# Reworking a Minibinder for the Acetyltransferase YpeA

The target is the acetyltransferase YpeA from Pseudomonadota, in a sequence that may be one domain of it.

Target sequence: MLGERIVGTVMGGYDGHRGWLYSLAVDESLRRHGIGTRLVAHVEHALTGLGCPKLNLQVLSTKAEVRAFYEALGYRADAVISLGKRLDALADPVPAG

Starting binder: GPGPADVYDALAAVRERRGPGGRPEFAIEGHVPLADLPPSEAPSVLRYLRQALREHDPDYPAPASPLPSSPAEQRAEIRALLARIRERARRLAQ

Backbone model:
Amino acid sequence: MLGERIVGTVMGGYDGHRGWLYSLAVDESLRRHGIGTRLVAHVEHALTGLGCPKLNLQVLSTKAEVRAFYEALGYRADAVISLGKRLDALADPVPAG
Amino acid sequence: GPGPADVYDALAAVRERRGPGGRPEFAIEGHVPLADLPPSEAPSVLRYLRQALREHDPDYPAPASPLPSSPAEQRAEIRALLARIRERARRLAQ
């Protein structure tokens, strides 16, 4: 009855223009077994088969180890930065008069 | 030019199992229905989804709370996180 257990997950997609890797996680106890690399390669292979020319992802800037993992796999930062401003936390000011 | 985009939106998972001689083997499976797995797998799946969002989704507030202990609550959160991932995927894909 020793069953199979899930030790990692990945989700990716392709919109006809670019691929995106949306999530990746590997059981902490198994990190040094190359499982994350194999999961990323799985998505790359699947998207290559669909004609996808580039696989994008986002990693929080505070996650240096996660960024280093993807860089070791050949991912590089695009020559852009992403800027945003939240507008939904503001109400229109009520005029004083 | 190409038609409407194909979306590869199924989750893939890797499973650990015993191979010949008792050595662990790791197999990748596509299209795993993570919200419908046996209750014994839900805590692990939920931890993986929380971790993936914590590392890849800048708008996800990482919960400080431990996993819910109820299998039904675990499945509900798995479904919610999968829906969140899919919504974000659609926004990124345009």

Every structure and every binding outcome below is a computed estimate, which only experiments could confirm.

## The two helices

The first mutant carries Arg88Leu, in the binder's second helix. With this swap in place, the target is predicted to be engaged worse than by the running best, here the starting design. Arg88 hydrogen-bonds to the target's Gln58, while Leu88 makes no lasting contact. Leucine's side chain cannot hydrogen-bond, which probably accounts for the loss, even though binder residues Val7 and Tyr8 gain contacts with the target's Tyr14. Arg88 stays.

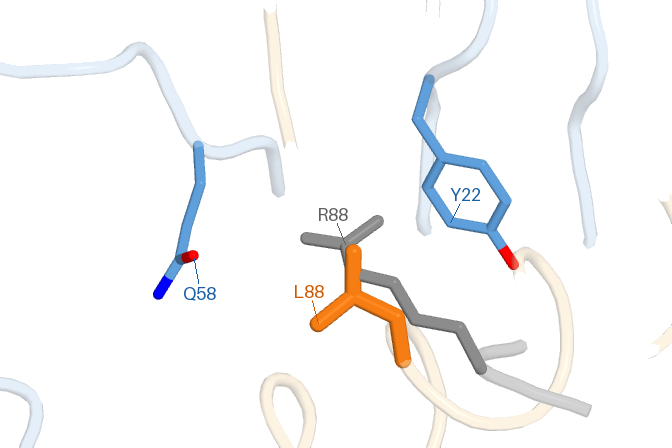
Close-up of Arg88Leu, with the old side chain in gray, the new one in orange and the target's Tyr22 and Gln58 in blue. In every panel, a dashed line is a polar contact in that particular model; a bond that most other predictions lack is treated as absent in the text.

The next swap is Ala52Met, in the first helix. Modelled in complex with the target, this mutant is seemingly a much weaker binder. Ala52 rests against the target's Ser23. With methionine there, the prediction no longer settles on a trustworthy placement, so no new contacts can be read. The likely problem is size: a long side chain has to fit where a very small one sat. The running best is unchanged.

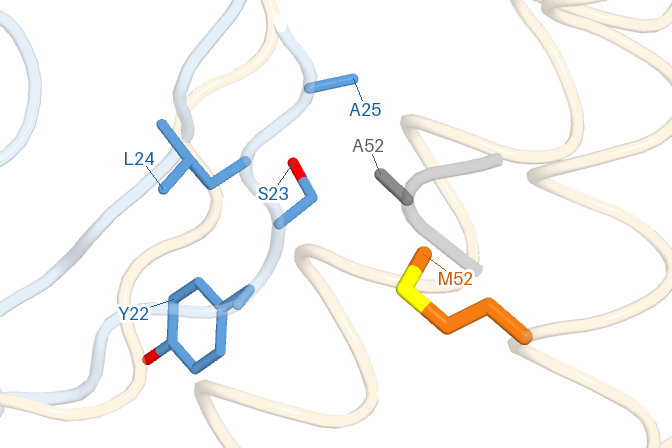
Close-up of Ala52Met, laid onto the earlier design's pose, near the target's Tyr22, Ser23, Leu24 and Ala25.

One helical turn earlier comes Tyr48Leu. The predicted binding outcome, with the running best as the point of comparison, is a gain. Tyr48 hydrogen-bonds to the target's Asp27 and to the backbone of Ile6, and packs against Ile6, Val7, Thr9 and Asp27. Leu48 gives up both hydrogen bonds but packs against Ile6, Val7, Gly8, Thr9, Ala25 and Val26, and the binder's Gln51 now touches Ala25. A purely greasy side chain probably suits this mostly nonpolar patch better than a tyrosine with its polar hydroxyl. Tyr48Leu is carried forward.

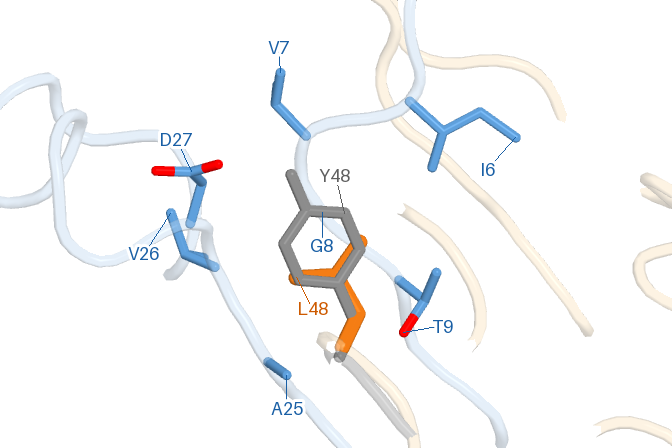
Close-up of Tyr48Leu beside the target's Ile6, Val7, Gly8, Thr9, Ala25, Val26 and Asp27.

## The linking loop and the first strand

Ala35Glu lies in a loop of the binder. This mutant is predicted to bind the target about as well as the running best. Neither alanine nor glutamate makes a lasting contact here, so a neutral result is unsurprising. The one new contact is remote, from the binder's Ile85 to the target's Ser23. The swap is not kept.

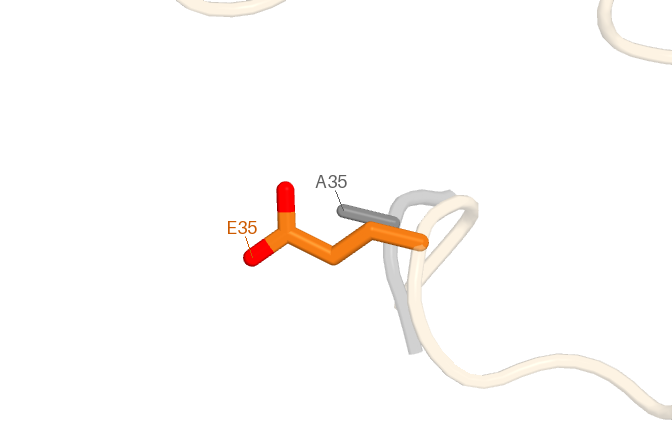
Close-up of Ala35Glu, with no target residue close enough to be drawn.

Three swaps now arrive together: Glu16Phe in the first strand, and Ile85Val and Arg88Ile in the second helix. With all three in place, the target is predicted to be engaged worse than by the running best. Phe16 keeps the backbone pairing with the target's Arg5 and packs on Val7, but the salt bridge to Arg5 is gone. Val85 still packs on Met11 and Tyr22. Ile88, like Leu88 before it, has no lasting contact and loses the bond to Gln58. The two missing polar links are plausible causes, but the group cannot be divided. None of the three is adopted.

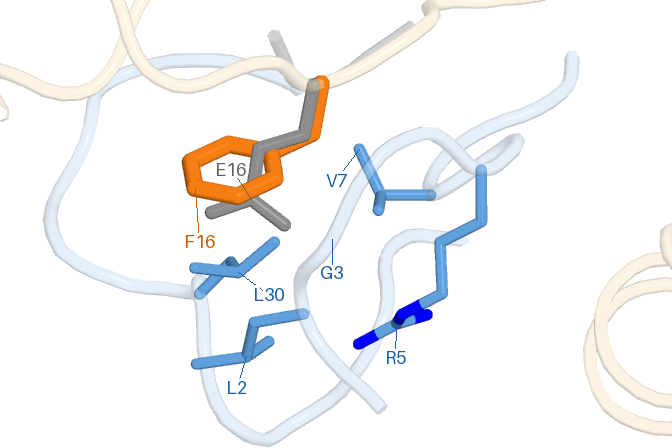
Close-up of Glu16Phe near the target's Leu2, Gly3, Arg5, Val7 and Leu30.

Ala10Gln sits in the first strand, whose backbone pairs with the target. Modelled in complex, this mutant is seemingly no different as a binder. The backbone pairing with the target's Gly12 survives, and Gln10 adds packing and a hydrogen bond to His42. The contacts alone do not explain why these additions bring no predicted benefit. Ala10 remains.

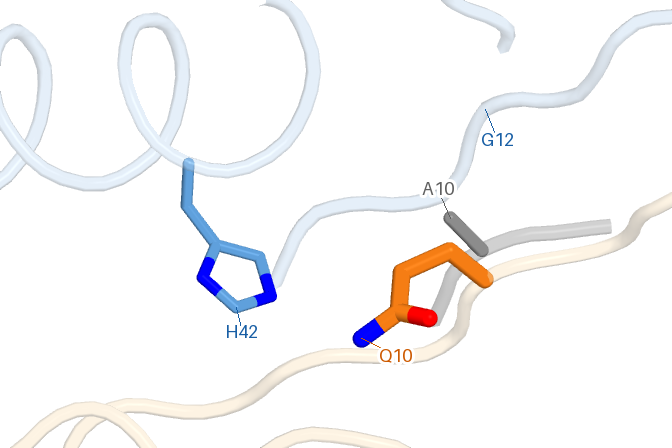
Close-up of Ala10Gln beside the target's Gly12 and His42.

Two residues back along the strand, the swap is Tyr8Glu. The predicted binding outcome, measured against the running best, is a large loss. Tyr8 pairs through its backbone with the target's Tyr14 and packs on Leu50, whereas Glu8 does no more than graze Met11. Elsewhere, the binder's Leu34 and Arg86 let go of Thr9 and Met11, while Asp59 gains a salt bridge to the target's Arg86. A charged side chain is probably a poor replacement for an aromatic one beside greasy Leu50. Tyr8 stays.

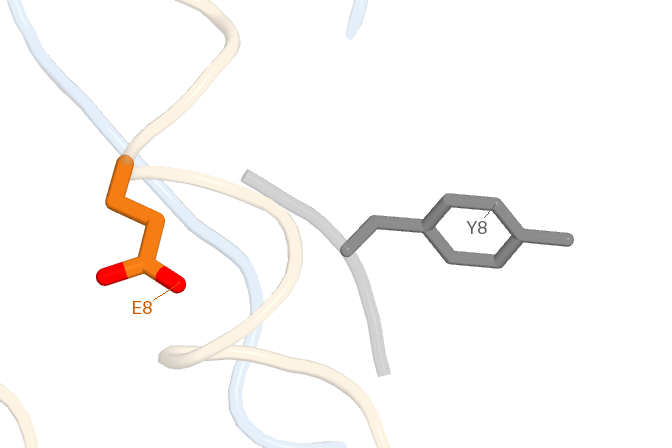
Close-up of Tyr8Glu, with the old binder laid onto the new pose and no target residue close enough to be drawn.

## The first strand and the end of the first helix

Asp57Phe falls in the loop just past the first helix. This mutant is predicted to bind the target worse. Asp57 only brushes the target's Leu60, and Phe57 does little more, grazing Leu60 and Tyr22. The clearer change is next door, where the binder's Glu55 loses its backbone pairing with Leu60 and its packing on Val66. The bulky ring may be disturbing its neighbors. Asp57 is retained.

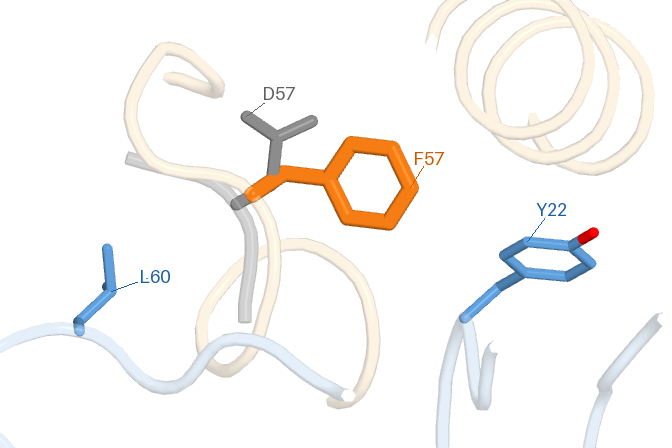
Close-up of Asp57Phe near the target's Tyr22 and Leu60.

Position 10 returns with Ala10Thr. With this swap in place, the target is predicted to be engaged as well as by the running best. The backbone pairing with Gly12 is unchanged, and threonine adds no side-chain contact. Together with Ala10Gln, this suggests that the backbone does the work at this position. Alanine is kept.

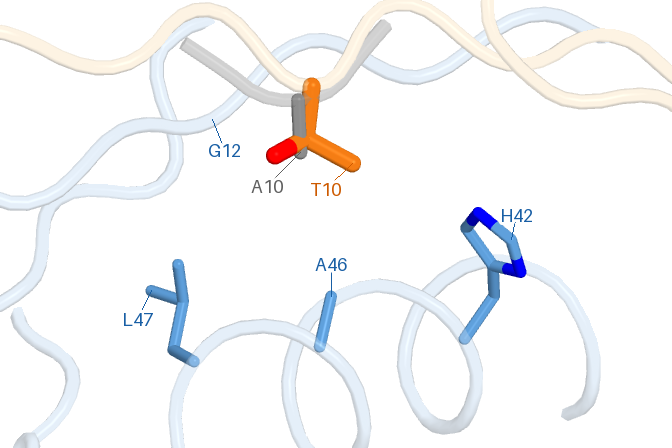
Close-up of Ala10Thr near the target's Gly12, His42, Ala46 and Leu47.

His56Gln is at the end of the first helix. Modelled in complex with the target, this mutant is seemingly no different as a binder. His56 packs on the target's Leu24 and hydrogen-bonds to Tyr70. Gln56 drops both contacts, and its side chain bonds to the backbone of Ser23 instead. One polar contact seems to stand in for another. His56 stays.

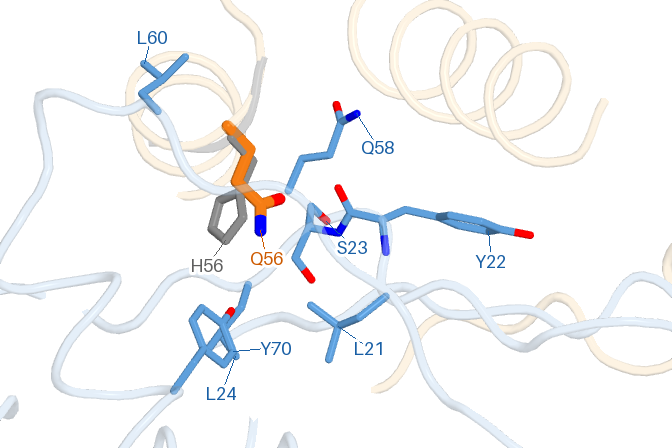
Close-up of His56Gln among the target's Ser23, Leu24, Gln58, Leu60 and Tyr70.

## The two strands and their flanks

The next mutant combines Phe26Trp and Ile28Leu, both in the second strand, with Ser70Ile in a distant loop. The predicted binding outcome, with the running best as the point of comparison, is a gain. Trp26 still packs on the target's Leu30, His33 and Ile35, and keeps its backbone hydrogen bond to Arg38, but leaves Val7. Leu28 has the same partners as Ile28: Arg38, Leu39 and His42. Position 70 has no lasting contact before or after. Elsewhere, the binder's Ser44 gains a hydrogen bond to the backbone of Ile6. These modest shifts do not clearly explain the gain, and no single swap can be credited. All three are carried forward.

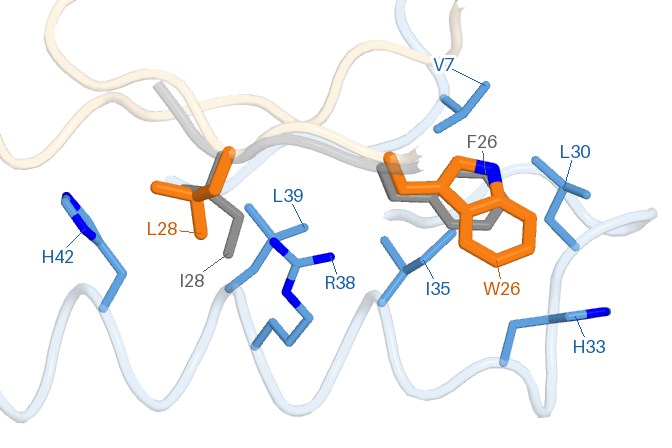
Close-up of Phe26Trp and Ile28Leu beside the target's Val7, Leu30, His33, Ile35, Arg38, Leu39 and His42.

Another triple follows: Asp6Pro and Leu37Ser in loops, and Glu41Pro in the first helix. This mutant is predicted to bind the target far worse. Leu37 packs on the target's Ile6, Glu41 lightly touches the same residue, and Asp6 skims Tyr14, Asp15 and Gly16. With the swaps, the model finds no dependable placement. Proline often disrupts helices, which makes Glu41Pro one suspect, but the three are not separated. All are dropped.

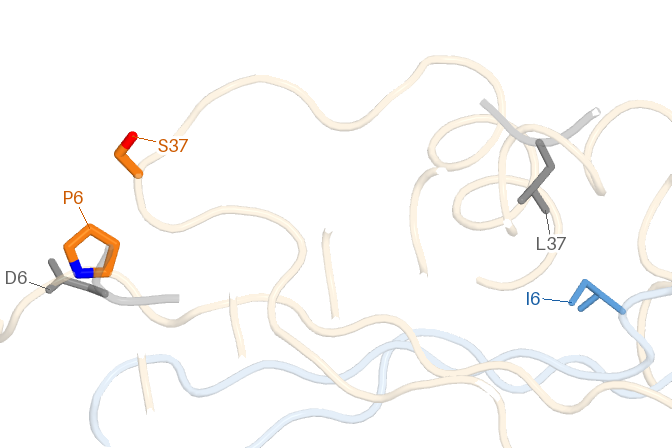
Close-up of Asp6Pro and Leu37Ser near the target's Ile6.

Arg18Lys is at the end of the first strand. With it in place, the target is predicted to be engaged as well as by the running best. Arg18 only skims the target's Leu2, and Lys18 has no lasting contact. The positive charge is preserved and little contact was there to lose, which fits a neutral result. Arg18 remains.

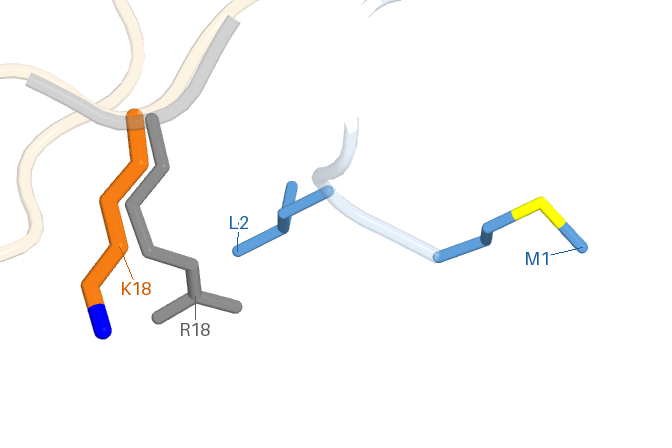
Close-up of Arg18Lys near the target's Met1 and Leu2.

Tyr8Glu and Glu16Phe now appear together, joined by Leu81Val in the second helix. Modelled in complex with the target, this mutant is seemingly a much weaker binder. Tyr8 packs on the target's Ala46, Leu47 and Leu50, and Glu8 holds none of them. Phe16 packs on Leu2 and Val7 and keeps its backbone pairing, but again loses the salt bridge to Arg5. Position 81 has no lasting contact either way. Nearby, Ala10 loses its pairing with Gly12. Tyr8Glu alone was also predicted to be far worse, so it probably contributes here, while the shares of the other two stay unknown. The running best stands.

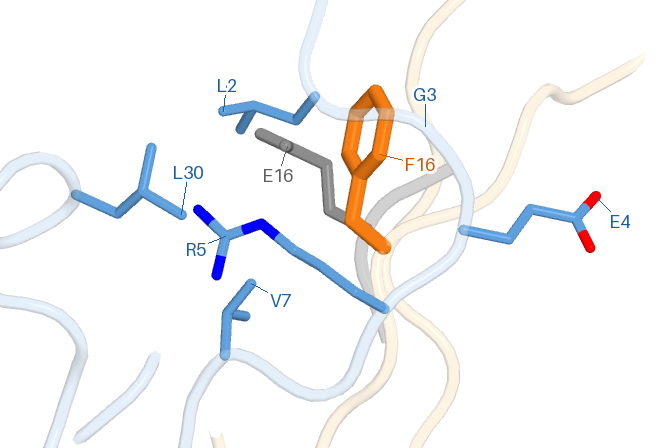
Close-up of Glu16Phe near the target's Leu2, Glu4, Arg5, Val7 and Leu30.

Trp26Phe restores the original residue while leaving Leu28 and Ile70 in place. The predicted binding outcome, against the running best, is a wash. Phe26 packs on the target's Leu30, His33 and Ile35, regains Val7 and keeps the backbone bond to Arg38. Either aromatic ring seems to fill this site, so tryptophan alone probably does not explain the earlier gain. Trp26 is kept.

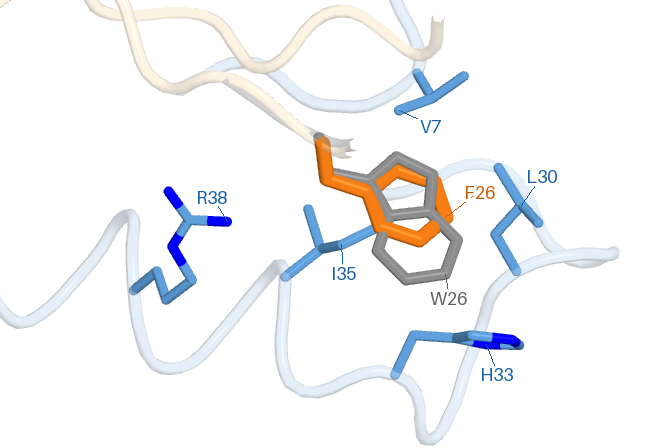
Close-up of Trp26Phe beside the target's Val7, Leu30, His33, Ile35 and Arg38.

## The first helix and the first strand

Leu48Val revisits the middle of the first helix. This mutant is predicted to bind the target far worse. Leu48 packs on the target's Ile6, Val7, Gly8, Ala25 and Val26. With valine, the model offers no reliable pose. Valine is greasy too, but shorter, and probably fills the patch poorly. Leu48 stays.

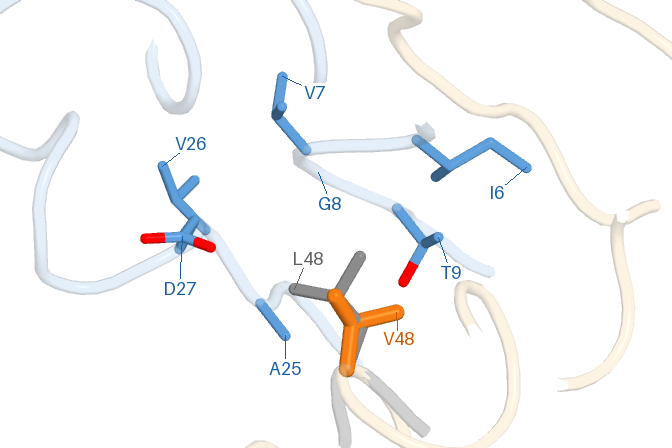
Close-up of Leu48Val beside the target's Ile6, Val7, Gly8, Thr9, Ala25, Val26 and Asp27.

Arg15Glu reverses a charge in the first strand. With this swap in place, the target is predicted to be engaged far worse than by the running best. Arg15 packs on the target's Glu4 and Ile6, but for Glu15 no pose can be trusted. Placing a negative charge near Glu4 probably causes repulsion. Arg15 is retained.

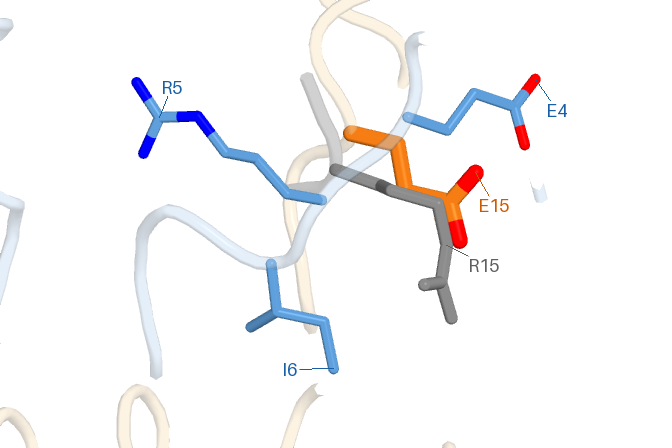
Close-up of Arg15Glu near the target's Glu4, Arg5 and Ile6.

His56Thr tests the end of the helix again. Modelled in complex with the target, this mutant is seemingly no different as a binder. Thr56 loses the contacts with Leu24 and Tyr70 and merely grazes Tyr22, Gln58 and Leu60. As with His56Gln, histidine's own contacts appear dispensable. His56 is left in place.

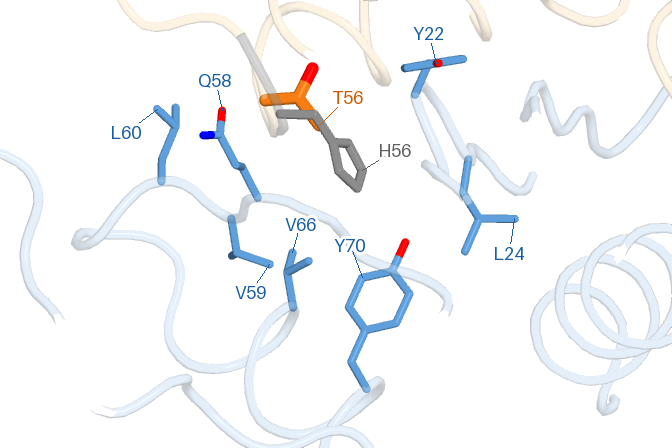
Close-up of His56Thr among the target's Tyr22, Leu24, Gln58, Leu60 and Tyr70.

Val45Leu lies one turn before Leu48. The predicted binding outcome, with the running best as the point of comparison, is a gain. Val45 packs on the target's Ile6, and Leu45 reaches both Ile6 and Thr9. The binder's Val7 also gains backbone pairing with Tyr14, although Arg15 loses its packing on Glu4 and Ile6. The longer greasy side chain probably covers the surface better. Val45Leu is carried forward.

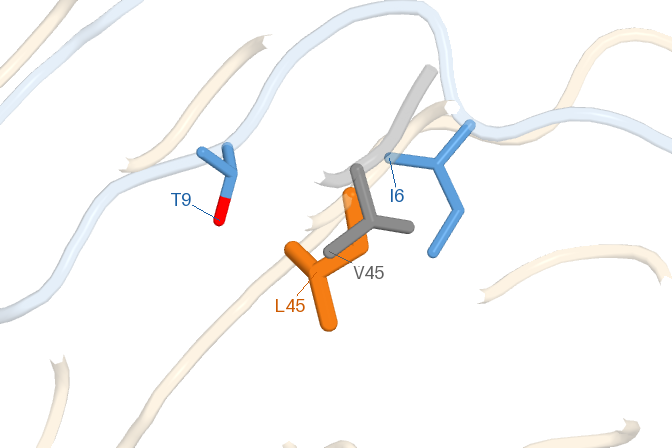
Close-up of Val45Leu beside the target's Ile6 and Thr9.

## The whole interface

The overall best design is therefore the start plus Phe26Trp, Ile28Leu, Val45Leu, Tyr48Leu and Ser70Ile. It is predicted to bind far better than the starting design.

Final binder: GPGPADVYDALAAVRERRGPGGRPEWALEGHVPLADLPPSEAPSLLRLLRQALREHDPDYPAPASPLPSIPAEQRAEIRALLARIRERARRLAQ

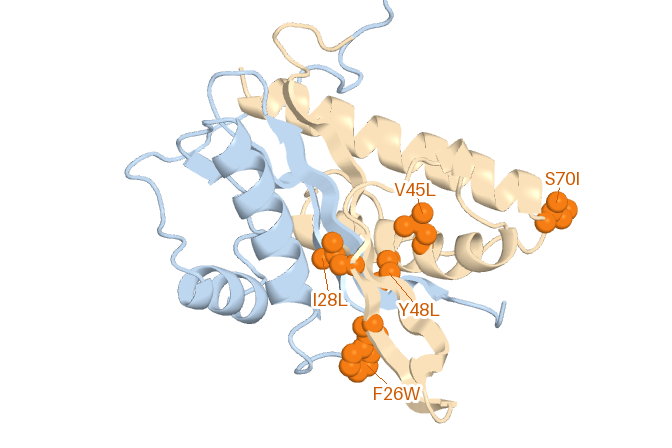
The whole final complex, with the target in pale blue, the binder in pale orange and the side chains that differ from the start as orange spheres.

## What this target wants from a binder

The predictions favor a greasy ridge on the first helix. Position 48 wants leucine, with tyrosine predicted to be weaker and valine much weaker. Position 45 also favors leucine over valine, and position 52 should stay small, since methionine is predicted to be very costly.

On the first strand, the backbone pairs with the target, so position 10 tolerates alanine, glutamine or threonine. Position 8 favors tyrosine and should not carry glutamate. Position 15 needs a positive charge facing the target's Glu4, not a negative one. Glu16 is worth keeping for its salt bridge to Arg5, though phenylalanine was tried there only alongside other swaps.

On the second strand, position 26 accepts either phenylalanine or tryptophan. Leu28 and Ile70 belong to a predicted gain that cannot be divided between them.

On the second helix, Arg88 favors its polar link to Gln58: leucine alone is predicted to be worse, and isoleucine was part of a weaker group. Phenylalanine at position 57 is best avoided, as, more tentatively, are prolines at 6 and 41 and serine at 37. Positions 18, 35 and 56 tolerated the swaps tried, so they offer freedom but little predicted gain.